Biochemist: The target is an exonuclease from the TACK group, a branch of the archaea, and the chain shown may be only one domain of it.
Target sequence: MCEGMKNLIMTIHNISSQQRLIELAKVFYGLGYTNLVISKATGTAAQIGIPEVQKISIKTGGRLIITADLEDAIELIKPSTIILLTQKAYGKTAYKPEDIAEKLSRGITVMMVIGGLEPGLTSRDLSLGEPTYIKGIEGDLGSVGLATIALYELKKHLEDHRTC
Starting binder sequence: SIIDELIYGLKVKGESYFIVNEYREPDLSKENREKVIKALEELAKTDKKKAAFYNALIALVKAIGKLQ

Computed backbone of the complex, before any changes:
Amino acid sequence: MCEGMKNLIMTIHNISSQQRLIELAKVFYGLGYTNLVISKATGTAAQIGIPEVQKISIKTGGRLIITADLEDAIELIKPSTIILLTQKAYGKTAYKPEDIAEKLSRGITVMMVIGGLEPGLTSRDLSLGEPTYIKGIEGDLGSVGLATIALYELKKHLEDHRTC
Amino acid sequence: SIIDELIYGLKVKGESYFIVNEYREPDLSKENREKVIKALEELAKTDKKKAAFYNALIALVKAIGKLQ
Repeated sequence: MCEGMKNLIMTIHNISSQQRLIELAKVFYGLGYTNLVISKATGTAAQIGIPEVQKISIKTGGRLIITADLEDAIELIKPSTIILLTQKAYGKTAYKPEDIAEKLSRGITVMMVIGGLEPGLTSRDLSLGEPTYIKGIEGDLGSVGLATIALYELKKHLEDHRTC
Repeated sequence: SIIDELIYGLKVKGESYFIVNEYREPDLSKENREKVIKALEELAKTDKKKAAFYNALIALVKAIGKLQ
């Protein structure tokens, strides 16, 4: 798999649904990404979802980190770039997977943050990096749909680099 | 031991993360899991801000074992 994929750290933040968490993890690891963080998990996401995500990570050879809050993930990883995937209404900058792929292929760590449906990303969370929307998506795709498109498009651009 | 280092990091250093792939059999034997869970339960009672984090780790440690 592409070496650059290891430099993408996806952080699933503020998540309470086991179903949503497991679906996100299946997309992430299933596409070949390896470094997943789950921050501020509660409810069934914590009690049932995290154990299931651990099983998926073992099967795929991925990594899994649990943090108390988003800031704790940032302090631990110290990413050079933080993008927060959100709807167009809350986005500040358009998603540019070609630019992210170039950073990843150079060994630069990029954190991609996605919120759970409830409680999700707050305005404070969004201030920690760059709120980022995907051009052409006008409605609410939900976190799984949004992450799937973002991660697949990024993978396509990563495949154009020599480290792939 | 790696288990003593984990508990030290959580209790003394106040670490707010857990790197899951570093903890598996034989390091997470039944005895060691009970030791870690006891420490996490104590932390959840005394540190309400991070109680959800400690409770998530308790659930995970209980699930770890045969999967290794």
No binding has been measured for anything discussed here; the structures and the effects of every mutation are computed. The first mutant combines Y17R and Q68R. Y17 is on the binder's first strand, against the target's L76, and Q68 ends the chain without a lasting target contact. What happens?

Structural biologist: The pair is predicted to impair binding severely, so the starting design remains the current lead. R17 still lies against L76, R68 finds no partner, and the binder's I64 loses its contact with the target's Q54. A likely reason is that a charged arginine suits greasy L76 less well than an aromatic ring does, though the two mutations are not separated.

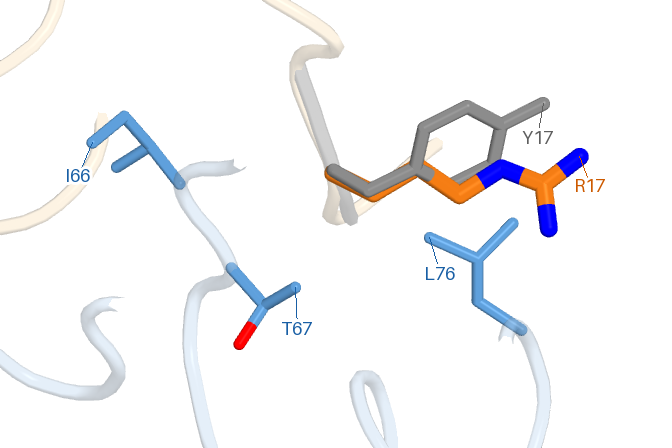
Close-up of Y17R, with the old side chain in gray, the new one in orange and the target's I66, T67 and L76 in blue. Only one of the repeated predictions is pictured each time, with dashes for its possible hydrogen bonds; the description keeps to bonds found in a majority of the models.

Biochemist: Next is A63L, on the binder's third helix. A63 is a small residue resting against the target's P51. What does a larger one do?

Structural biologist: The modelled interface deteriorates, and A63 stays. L63 actually touches more of the target, reaching Q54 and K55 as well as P51, and the binder's A56 now meets A46. Extra contact is evidently not enough here; the bulk of leucine may crowd a spot that suits alanine.

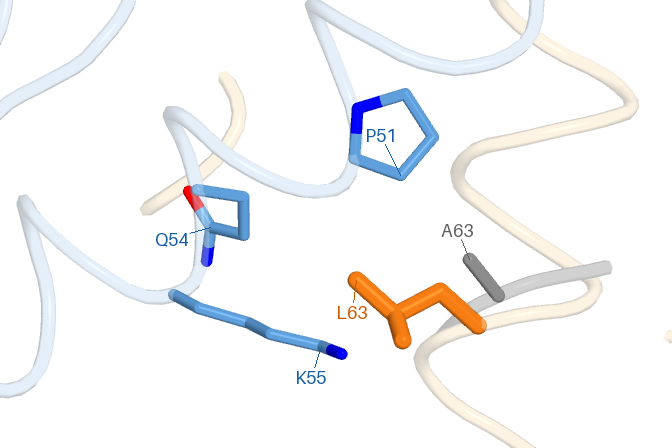
Close-up of A63L beside the target's P51, Q54 and K55.

Biochemist: The following mutant joins N21D and L57F. N21, in a loop after the first strand, lies against the target's R63, and its side chain hydrogen-bonds to the backbone of G62 and L64. L57, on the third helix, covers the target's I66.

Structural biologist: Together they are computed to be strongly unfavorable, and neither is kept. D21 gains a salt bridge with R63 but loses both hydrogen bonds to the target's backbone, while F57 no longer holds on to I66. The larger, rigid ring may fit poorly where leucine sat, but this mutant alone cannot say which mutation does the harm.

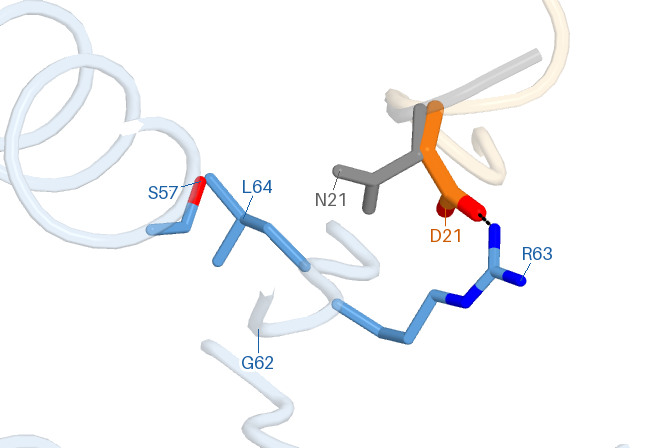
Close-up of N21D with the target's S57, G62, R63 and L64.

Biochemist: What about I64S? I64 is near the end of the third helix, with its side chain against the target's Q54.

Structural biologist: This one is also predicted to impair binding, and the lead does not change. S64 makes no lasting contact with the target. At the far side of the interface, N21 loses its contact with R63 and its hydrogen bond to the backbone of L64. Serine is probably too small and polar to replace isoleucine's hydrophobic contact.

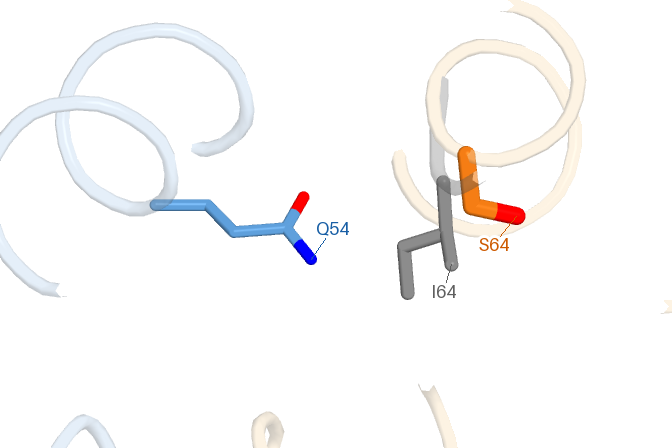
Close-up of I64S next to the target's Q54.

Biochemist: Now F18S with L60V. F18 is on the first strand, where its backbone pairs with the backbone of the target's I66. L60 is on the third helix, against I50 and Q54.

Structural biologist: The modelled interface deteriorates, so both original residues remain. S18 keeps the backbone pairing, which does not depend on the side chain. V60 only grazes I50, P51 and Q54; I64 loses Q54, while the backbone of V20 gains a hydrogen bond to it. Giving up phenylalanine's hydrophobic bulk may be part of the cost, but the mutations are not tested apart.

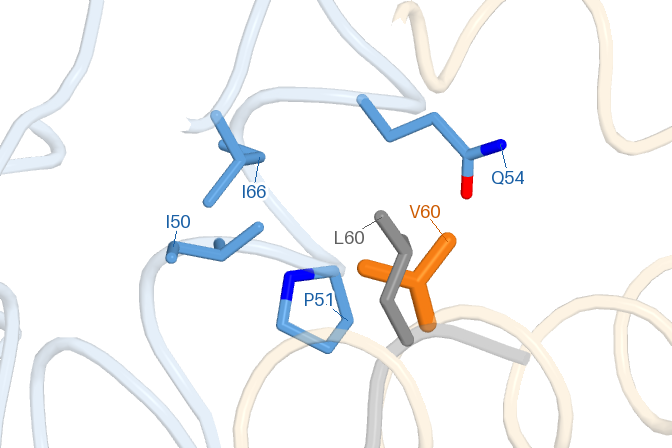
Close-up of L60V with the target's I50, P51, Q54 and I66.

Biochemist: N21D returns, this time with S1D. S1 begins the chain and has no lasting target contact; N21 still has R63 beside it and its bonds to the backbone of G62 and L64.

Structural biologist: This pair is predicted to improve binding, and the mutant becomes the current lead, carrying D1 and D21. D1 still touches nothing on the target. D21 forms the salt bridge with R63 and, unlike in the earlier mutant, keeps its side-chain hydrogen bond to the backbone of L64. Opposite charges at 21 and R63 offer a plausible reason, although S1D may contribute too.

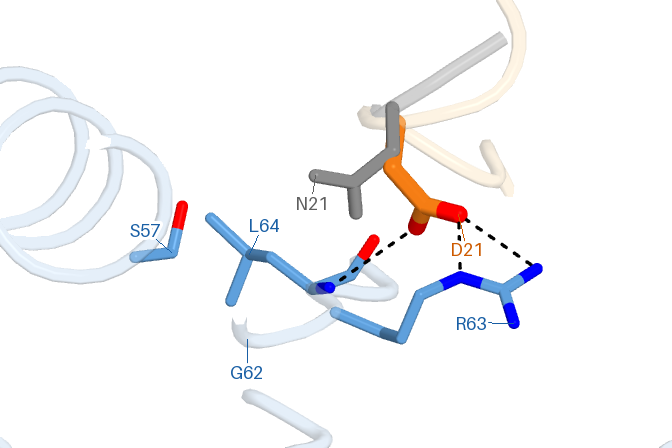
Close-up of N21D with the target's S57, G62, R63 and L64.

Biochemist: On that lead, consider V12E. V12 is on the first helix, away from the target. Does a negative charge there matter?

Structural biologist: Hardly: predicted binding is essentially unchanged, and V12 is retained. E12 makes no lasting contact either, which fits a position outside the interface.

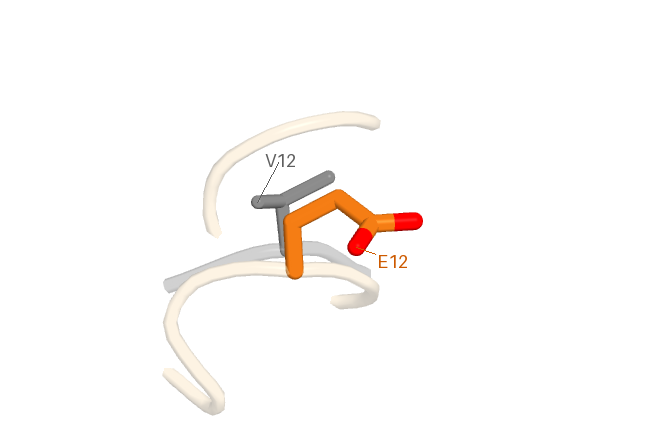
Close-up of V12E, where no target residue is close enough to be drawn.

Biochemist: F53N is next. F53 sits on the third helix, and its ring covers the target's I66, T67 and A68.

Structural biologist: The mutation is predicted to impair binding drastically, and F53 stays. The model no longer settles on a reliable placement for the binder, so no new contacts can be read for N53. Asparagine is small and polar, and probably cannot supply the hydrophobic surface that the phenylalanine offers.

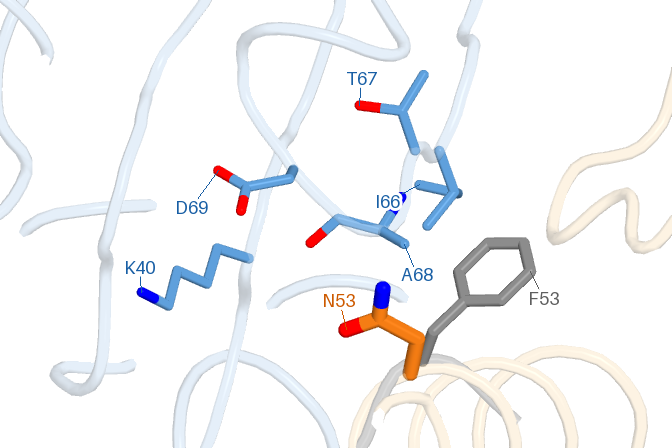
Close-up of F53N, with the mutant laid onto the earlier design's pose, near the target's K40, I66, T67, A68 and D69.

Biochemist: Then S16V plus A52V. S16, in the loop leading into the first strand, pairs through its backbone with A68 and lies against D72. A52, on the third helix, makes only slight contact with the target's A41 and T42.

Structural biologist: The combination is computed to be highly unfavorable and is dropped. V16 keeps the backbone pairing and touches both A68 and D72, and V52 makes firmer contact with T42, but the binder's K50 lets go of A68. One possible reason is that greasy valine is a poorer neighbor than serine for the charged D72. The mutant does not isolate that effect from A52V.

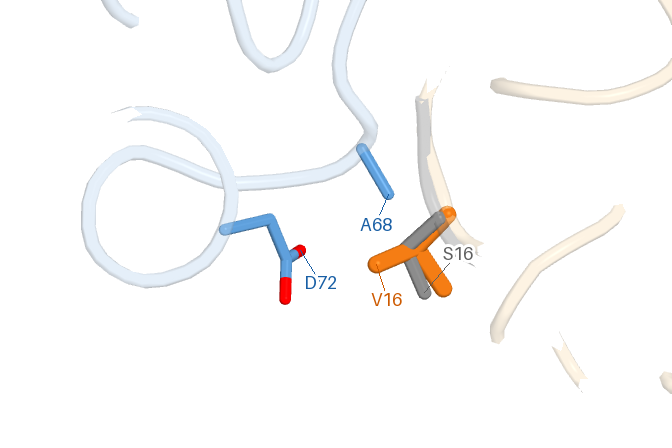
Close-up of S16V with the target's A68 and D72.

Biochemist: Position 17 comes up again, with Y17S alone. In the current lead, Y17 lies against T67 and L76.

Structural biologist: Binding is predicted to suffer badly, so the tyrosine stays. S17 only brushes I66, T67, D72 and L76. K13 now reaches L76 and A59 reaches P51, but L57 loses I66. Serine probably lacks the size and aromatic surface to replace tyrosine, and here no second mutation clouds the result.

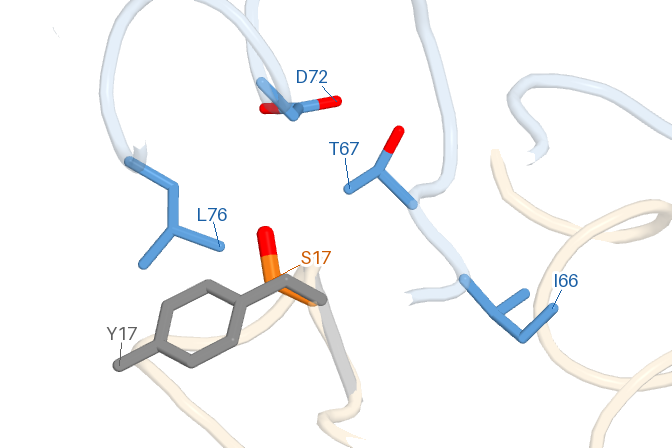
Close-up of Y17S with the target's I66, T67, D72 and L76.

Biochemist: And L60A? L60 still rests its side chain on I50 and Q54, and alanine removes most of it.

Structural biologist: The modelled interface improves, and A60 joins the current lead. The side-chain contacts go, but the backbone of A60 hydrogen-bonds to Q54, and that of N55 to Q47. L67 now also reaches Q54 and I58, while K50 loses A68. The smaller side chain may give the third helix room to settle against the target.

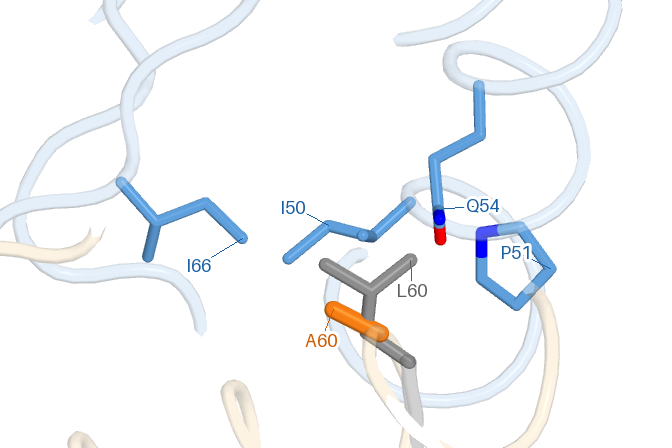
Close-up of L60A with the target's I50, P51, Q54 and I66.

Biochemist: Next, A52N, where the alanine makes only that slight contact with A41 and T42.

Structural biologist: The prediction is neutral, so A52 is kept. N52 rests more fully against T42, yet this brings no computed gain. The added contact is perhaps too minor to matter.

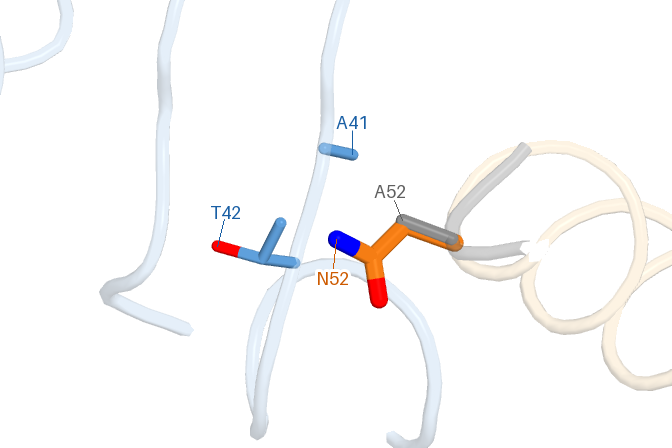
Close-up of A52N with the target's A41 and T42.

Biochemist: The next mutant pairs L57M with A60F. L57 covers I66, and A60 contributes its backbone hydrogen bond to Q54.

Structural biologist: Predicted binding falls sharply, and the lead keeps L57 and A60. M57 loses its hold on I66. F60 lies against P51 and Q54, but its backbone bond to Q54 is gone, as are N55's bond to Q47 and L67's contacts with Q54 and I58. Y17 gains T67. A bulky ring at 60 may disturb the helix's placement, though L57M could share the blame.

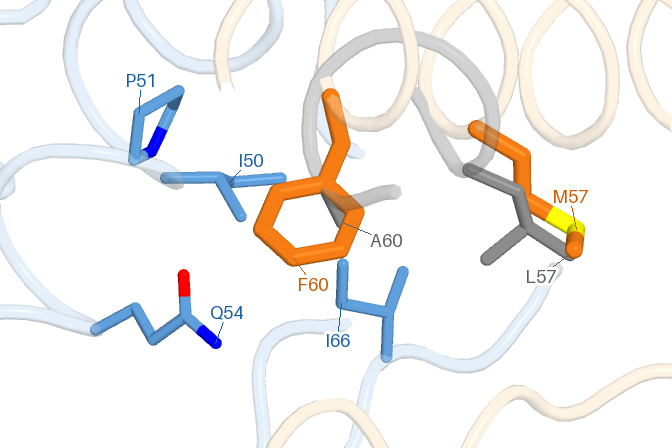
Close-up of A60F and L57M with the target's I50, P51, Q54 and I66.

Biochemist: L28M is in a loop away from the interface, and L28 has no lasting target contact. Does it register at all?

Structural biologist: It does: the mutation is computed to be favorable, and M28 enters the current lead. M28 touches nothing on the target either, so the contacts do not explain the gain.

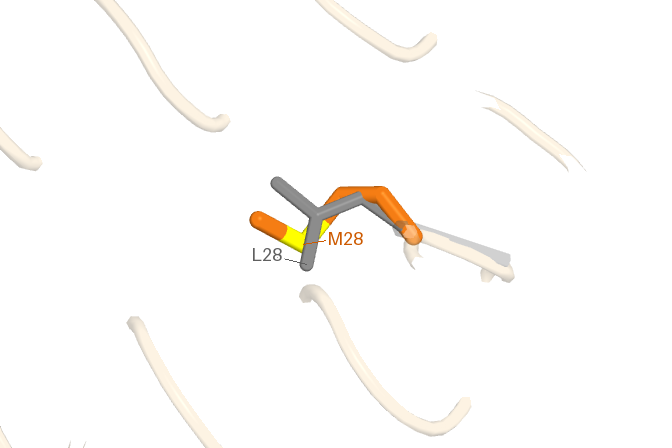
Close-up of L28M, where no target residue is close enough to be drawn.

Biochemist: With M28 in place, A52N is tried again. A52 still only skims A41 and T42.

Structural biologist: Again there is no meaningful change in predicted binding, and the alanine remains. N52 rests against T42 as before, so the new background does not alter the picture.

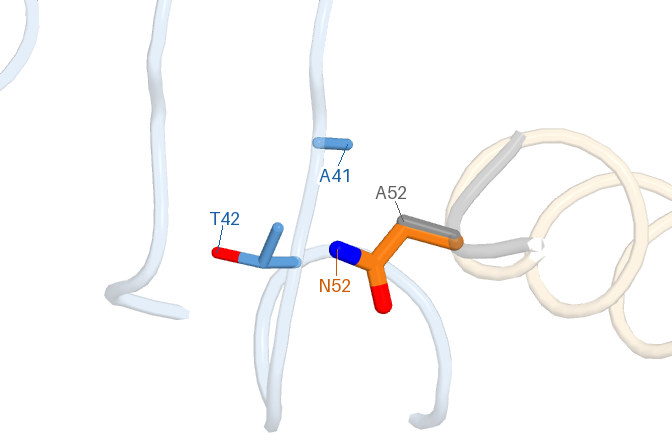
Close-up of A52N, on the lead carrying M28, with the target's A41 and T42.

Biochemist: Now N55K, on the third helix. N55 hydrogen-bonds to Q47 through its backbone.

Structural biologist: Predicted binding holds level, and N55 is kept. K55 makes the same backbone bond to Q47, which probably explains why exchanging the side chain matters so little.

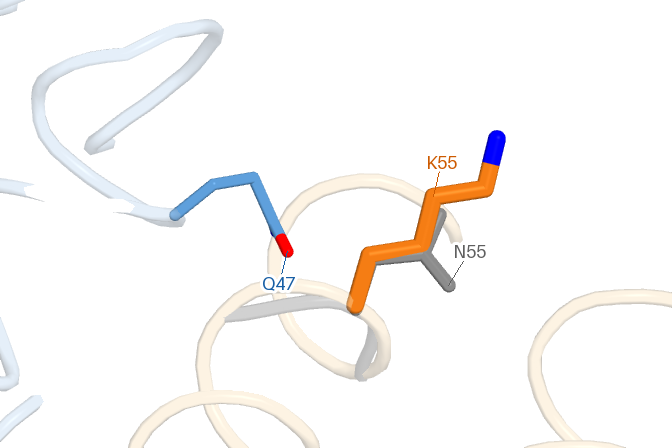
Close-up of N55K with the target's Q47.

Biochemist: Which design is the overall best, then?

Structural biologist: It is the lead carrying S1D, N21D, L28M and L60A, and its binding is predicted to be far better than the starting design's.
Final binder sequence: DIIDELIYGLKVKGESYFIVDEYREPDMSKENREKVIKALEELAKTDKKKAAFYNALIAAVKAIGKLQ

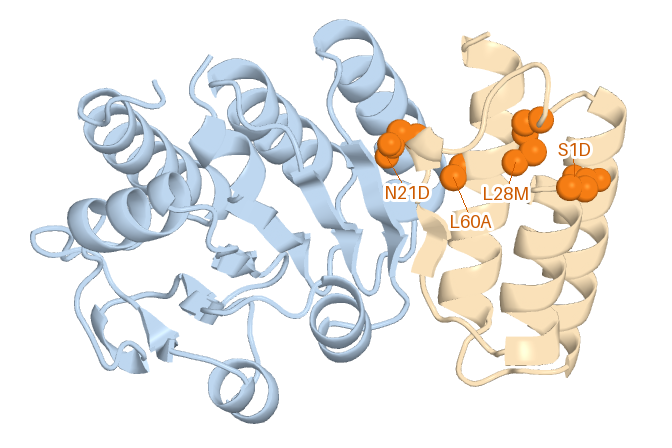
The whole final complex, with the target in pale blue, the binder in pale orange and the side chains that differ from the start as orange spheres.

Biochemist: What does this target want from a binder?

Structural biologist: The predictions favor a strand and a helix working together. Residues 16 to 20 line up with the target's strand, with backbone pairing at A68, I66 and L64. Within that stretch, position 17 wants a large aromatic side chain against L76: both arginine and serine fare badly there, the serine on its own. Serine looks suitable at 16, near D72, and phenylalanine at 18, but their replacements were tested only in combinations.

At 21, beside the target's R63, an acidic residue is favored, provided it keeps its bond to the backbone of L64. Its benefit is not separated from that of S1D.

On the helix, position 53 needs a large hydrophobic residue over I66, T67 and A68. Leucine is the best supported choice at 57, since phenylalanine and methionine both lose I66, though each came with another mutation. Isoleucine is preferred to serine at 64. Small residues suit 60 and 63, near P51 and Q54: alanine is favored over leucine at both, even where leucine makes more contacts.

Positions 12, 52 and 55 tolerate the changes tried, so they offer some freedom. The things to avoid are polar replacements at the hydrophobic anchors, bulk where the helix lies close, and the assumption that more contact means better predicted binding.